Student: What is the target, and where is the site?

Tutor: It is an Aequorivita toxin of the RelE/ParE family, from a type II toxin-antitoxin system. The site spans a helical face and neighboring loops.

Student: Here is the target sequence: MQRPFRGKILKKSCLRTYKIKVLARARKEILEARNLYEARRKGFGKLFSLELQSEIERIGTNPFLFKKNEFGFSEIPMKRFPHLIIYSCIEDSIVIASIFHTSQNPKKKPR

And the starting antibody Fv: VH: EVQLQQSGPELVQPGASVKISCKTSGYNFNDLAIHWVKQSHGKSLEWIGGIYVYSDDTSYKQSFKDKATLTVDKSSSTAYMELNSLTSEDSAVYYCATKPDPYWGQGTLVTVSA VL: DILLTQSPAILSVSPGERVSFSCRASQSVSKSLHWFQQRINGSPRLLIEYTSVLASGIPSRFSGSGSGTDFTLTINSVESEDIADYYCQQDFDTPPTFGSGTKLEIK

This is the structural model for those sequences.
């Protein structure tokens, strides 16, 4: 995510710009989910990616909306797909730890 | 192809409850999120809430938290919305809709007699 | 709640004309703005997802554009079957909300 255009935004917008880090586990899970949904219906892999990007942007506007669990992660459900975006916000970074399919054993969530 | 068949129209007295069904077919029910939408006569659409079938996780618009209850029956691939303590303001057509596949039921007319 | 304002309330055009529907959000919804068609006595029908992605089975005369707060649905050449109400909907933030709609009439 590029930092916002400072000249026109500063009067009415959030000044916080968060770097997005996607951990290796999450990157693998994203690829697997894209393939799964595309196989289910043509175009669904693209829709999954569009929703994920939108949700990450939403997290960037309000990263503290969801409280942290005991391991320091927040969880936000995707709207169209049965996944949780599991993330933490550390200083100026949003760290995407997992795109967790909700049918999995909850003990497999990142700790 | 997914099909969503809703239960038929309801004419009910004020104070009563109604339970609307939304039966799905042609799809893996456990992969769905089912959303419910209200459309009052001559008015726009209003999101009531949604339910993720596998986890039973629900989300409600604040104004409907004490009005609507969303449930699912996995064995029959059917989603339900119960509306309690009905008033004339609850008279509307109610739709179920799925995600990610954007299928909509035919709507259920609820009329609360004065 | 994010308010979606649609204008005008009624569009009246001749067959074959190009028509555009406006939707303005009270705050940014990024690209998470979707368009629905509802014919008389019908259920809503998804036309466009994420601003510009045409839904399956929707004719190519429909297109969408915009970002942030200003969005447009366009029908390149209106046909009689396009007589309907058109709604925008955002699901960027909870709760999802719909615009008040624009009715399309054919002269």

Tutor: Numbering is sequential along each chain. Binder residues carry VH or VL, and the rest are the target's. Every structure and binding outcome here is predicted by modelling, not measured.

Student: What does round one, VH A33→H / VL Y50→M, do?

Tutor: It is predicted to be beneficial and becomes the running best. In CDR-H1, alanine hardly reaches K79, whereas histidine packs against it and hydrogen-bonds to its backbone. In CDR-L2, methionine keeps tyrosine's packing on L47, L50 and E51 but loses the hydrogen bonds to E51 and R80. That suggests histidine supplies the gain.

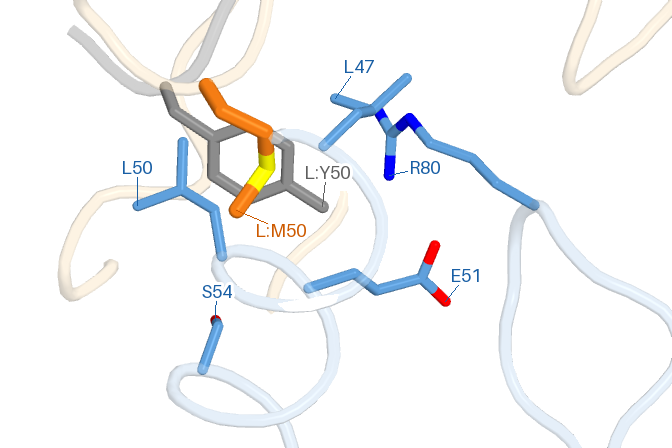
VL Y50→M near L47, L50, E51 and R80, with the old side chain gray, the new orange and target residues blue. Dashes in these pictures mark polar contacts in a single prediction; only those that persist from model to model count as bonds in the text.

Student: Next, VH P100→Q / VL S56→Y?

Tutor: The pair comes out far behind in the prediction, with no reliable binding arrangement. The CDR-H3 proline rested against F44, R80 and F81, a largely aromatic patch that may disfavor flexible, polar glutamine. The serine only grazed R41, but its replacement could also contribute.

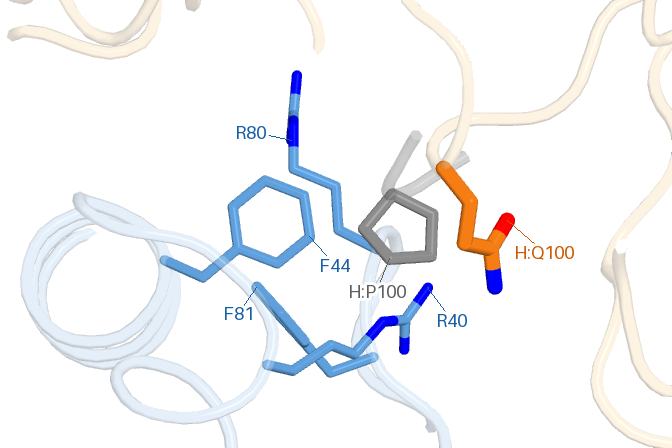
VH P100→Q, overlaid on the earlier pose, near F44, R80 and F81.

Student: And VH H33→M / VL M50→Y?

Tutor: This is predicted to be strongly deleterious. Tyrosine regains its bond to E51. Methionine packs on K79, R80 and F81, but cannot make histidine's bond to the K79 backbone, a plausible cause.

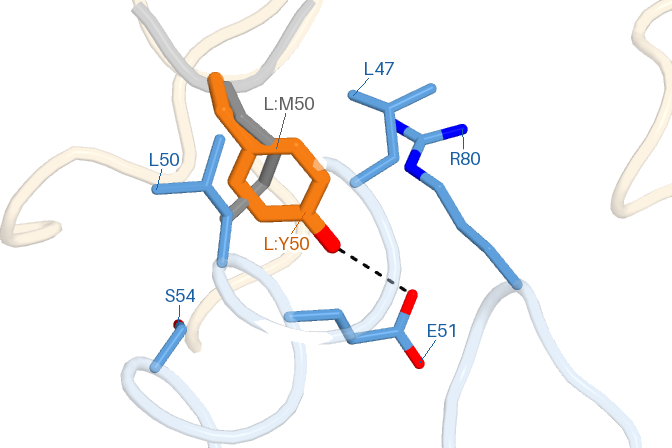
VL M50→Y near L47, L50, E51 and R80.

Student: What about VL E49→G / VL F92→W?

Tutor: It comes out behind in the prediction. Glycine removes a framework salt bridge to R80. In CDR-L3, tryptophan keeps the R58 contacts and reaches S54, but the backbone bond to K79 goes. VH H33 also loses its K79 bond, and VH D101 its R41 salt bridge.

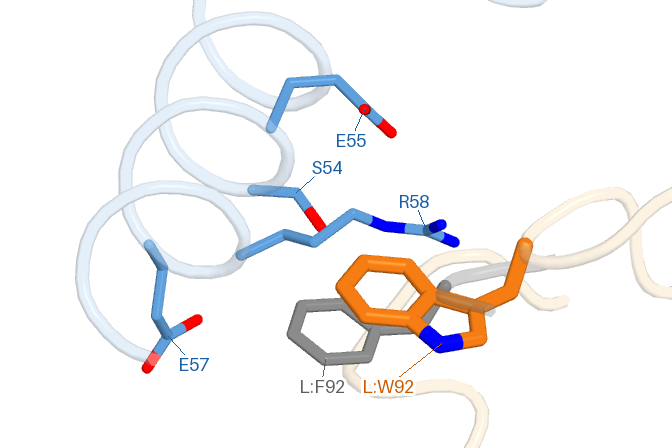
VL F92→W near S54, E57 and R58.

Student: How does VH K99→Q / VL D91→I fare?

Tutor: The prediction puts it far behind. Glutamine removes a positive charge beside R80, which might help, but isoleucine gives up aspartate's salt bridge to that arginine. Both still pack there, so packing probably cannot replace the charge pair.

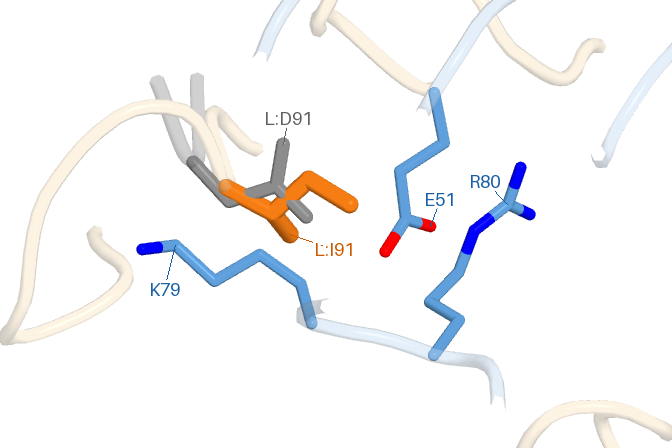
VL D91→I near K79 and R80.

Student: Then VL S30→N / VL S56→R?

Tutor: Together they are predicted to be deleterious. Asparagine preserves the CDR-L1 hydrogen bond to E57, though not the packing. Arginine now lies against R41, where like charges may repel, and VL F92 loses its backbone bond to R58.

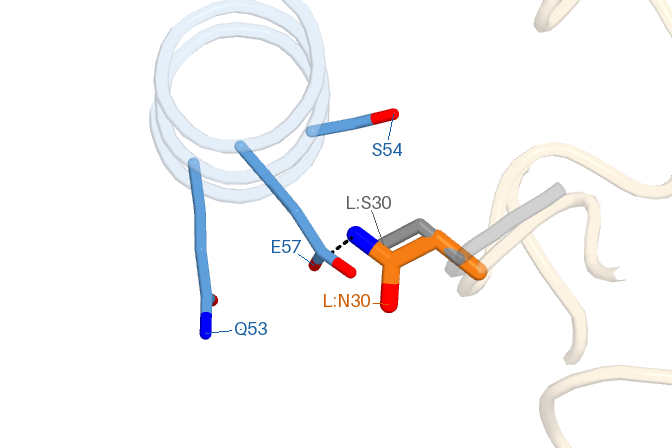
VL S30→N near S54 and E57.

Student: What happens with VL M50→Y / VL V53→P?

Tutor: This comes out ahead in the prediction and becomes the running best. Tyrosine adds packing and a hydrogen bond to R80. Valine packed on K46, while proline only brushes K46 and L50, perhaps shaping the loop instead. Their contributions cannot be separated, but tyrosine's return makes VH H33→M the likelier cause of round three's drop.

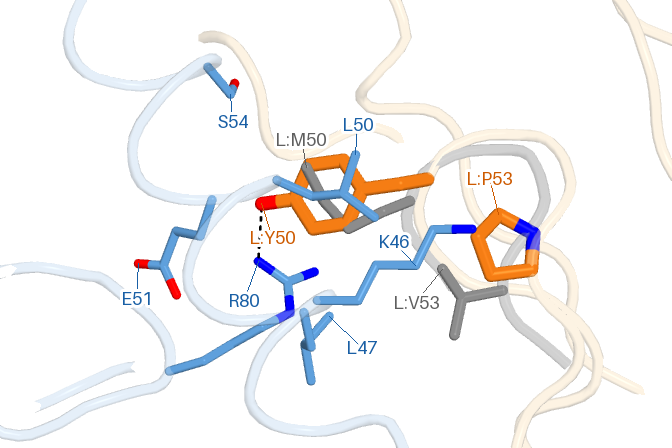
VL M50→Y / VL V53→P near K46, L47, L50, E51 and R80.

Student: And VH D31→E / VL T94→W?

Tutor: These are predicted to be neutral, so the running best stands. Glutamate keeps the R40 salt bridge and adds contact with P82, suggesting either acid serves. VL position 94 makes no lasting target contact with either side chain.

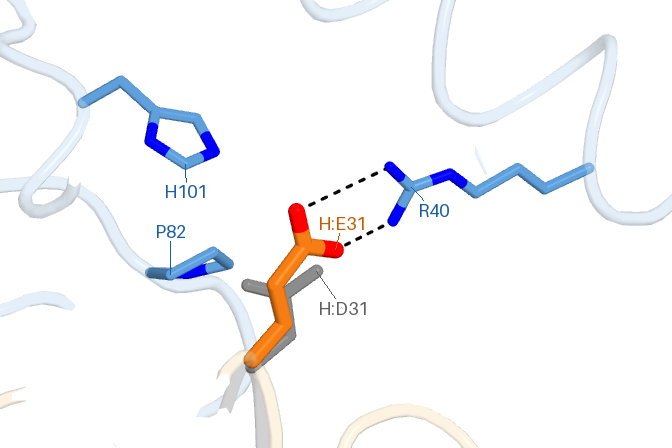
VH D31→E near R40 and P82.

Student: What of VH Y52→H / VH Y54→F?

Tutor: The prediction is again neutral, and neither is kept. Histidine gives up packing on P77, while phenylalanine retains S103 but loses T102. These CDR-H2 contacts seem to tolerate other rings.

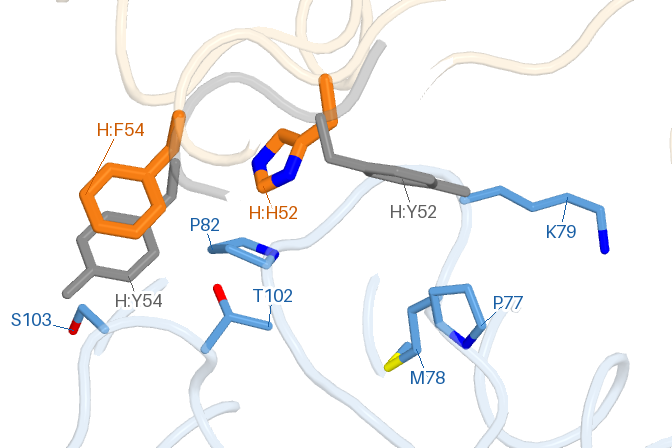
VH Y52→H / VH Y54→F near P77, T102 and S103.

Student: How about VH Y52→E / VH P100→Y?

Tutor: That is predicted to be severely deleterious, and the model finds no convincing placement. Glutamate replaces the ring against P77, and tyrosine may be too bulky beside F44 and F81. Both pairs that remove this proline fare badly, though neither isolates it.

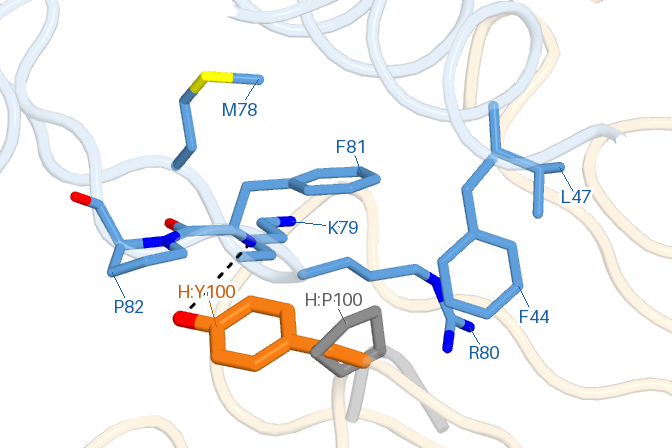
VH P100→Y near F44, R80 and F81.

Student: Next, VH Y54→D / VL E49→Y?

Tutor: It falls far behind in the prediction. Aspartate loses T102 and scarcely meets S103. The new tyrosine packs on L47 and L50 but forfeits the R80 salt bridge. As in round four, losing that acid probably matters.

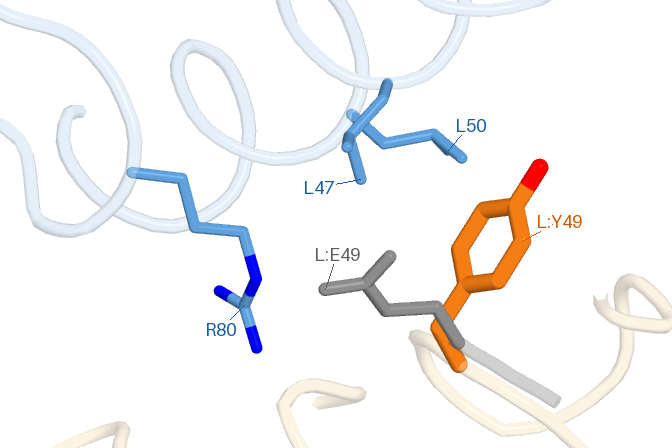
VL E49→Y near L47, L50 and R80.

Student: And VL S32→Y / VL Y50→V?

Tutor: A large deleterious effect is predicted, with the binding geometry left uncertain. Tyrosine may crowd the spot where serine hydrogen-bonded to S54. Valine is probably too short to span L47, L50 and E51, as tyrosine and methionine do.

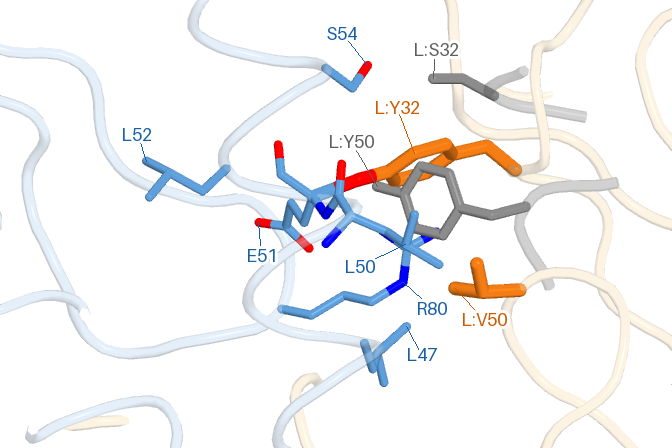
VL S32→Y / VL Y50→V near L47, L50, E51, S54 and R80.

Student: What does VH Y54→L / VL F92→L give?

Tutor: This one comes out behind in the prediction. The VH leucine keeps only S103, as phenylalanine did in round nine. The VL leucine still packs on R58 but loses E57 and the backbone bond, so it may be the costlier mutation.

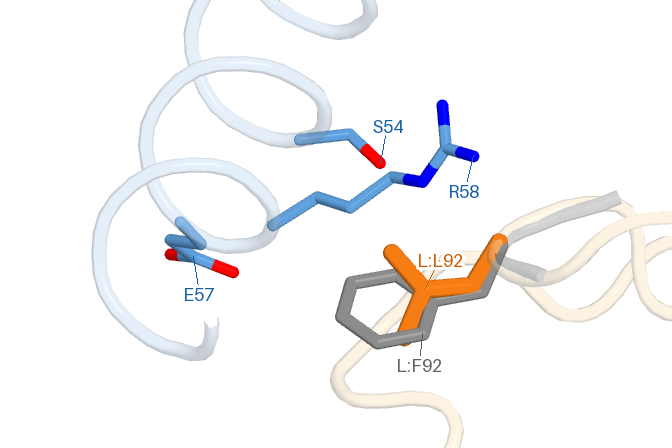
VL F92→L near E57 and R58.

Student: Then VH K99→Y / VL Y50→W?

Tutor: The pair is predicted to be strongly deleterious and yields no dependable complex. Both original residues packed on R80. Larger rings may crowd it, and tryptophan lacks tyrosine's hydroxyl, but no new contacts are available to confirm this.

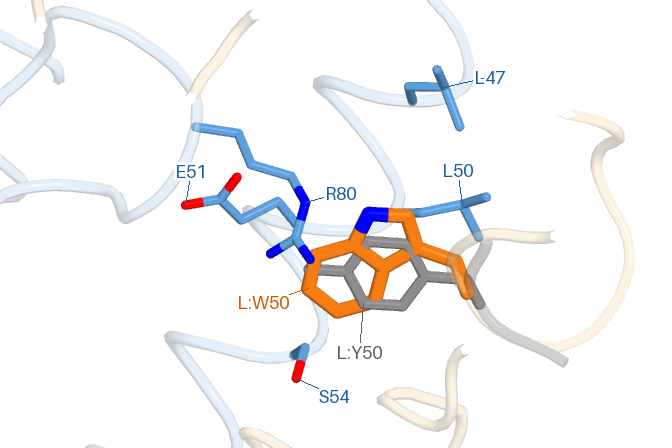
VL Y50→W near L47, L50, E51 and R80.

Student: And VH H33→S / VL P53→V?

Tutor: It lands far behind in the prediction. Serine loses histidine's bond to K79 and its packing on K79, R80 and F81. Valine, like proline, only skims K46 and L50, so the missing histidine is the likelier cause.

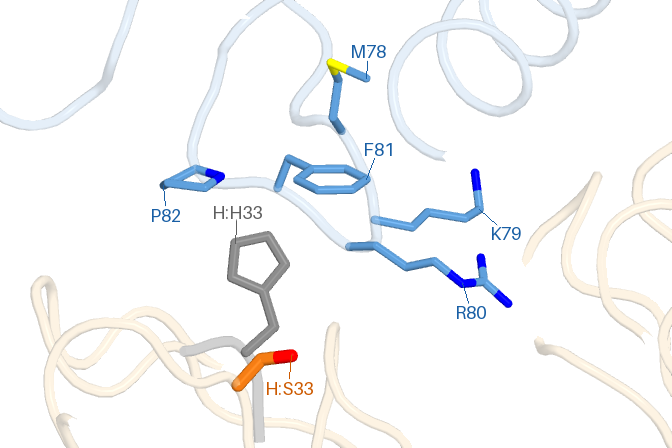
VH H33→S near K79, R80 and F81.

Student: Which design is best overall?

Tutor: The one from round seven, carrying VH A33→H / VL V53→P, with VL Y50 restored. It comes out far ahead of the start in the prediction, with moderate confidence in its interface.

Its sequence is: VH: EVQLQQSGPELVQPGASVKISCKTSGYNFNDLHIHWVKQSHGKSLEWIGGIYVYSDDTSYKQSFKDKATLTVDKSSSTAYMELNSLTSEDSAVYYCATKPDPYWGQGTLVTVSA VL: DILLTQSPAILSVSPGERVSFSCRASQSVSKSLHWFQQRINGSPRLLIEYTSPLASGIPSRFSGSGSGTDFTLTINSVESEDIADYYCQQDFDTPPTFGSGTKLEIK

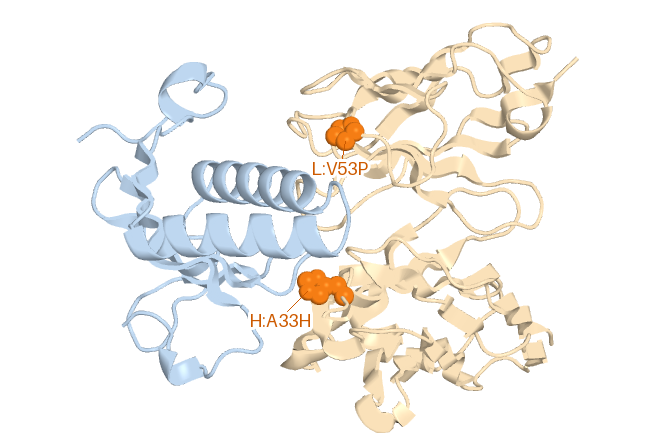
The final complex, target pale blue and binder pale orange, with side chains that differ from the start as orange spheres.

Student: So what does this target want?

Tutor: The predictions favor surrounding the K79–F81 loop: histidine at VH 33 to bond with its backbone, acids at VL 49 and 91 to pair with R80, and tyrosine at VL 50 to reach both R80 and the helix. They support keeping compact VH P100 against F44 and F81, small polar VL S32 by S54, VL F92 against E57 and R58, and acids facing R40 and R41. VL P53 belongs to the best combination, though its own role is unclear.

Since mutations come in pairs, individual roles remain inferences. The predictions tolerate other rings at VH 52 and 54, but disfavor removing the acids around R80, crowding that arginine or placing positive charge beside R41.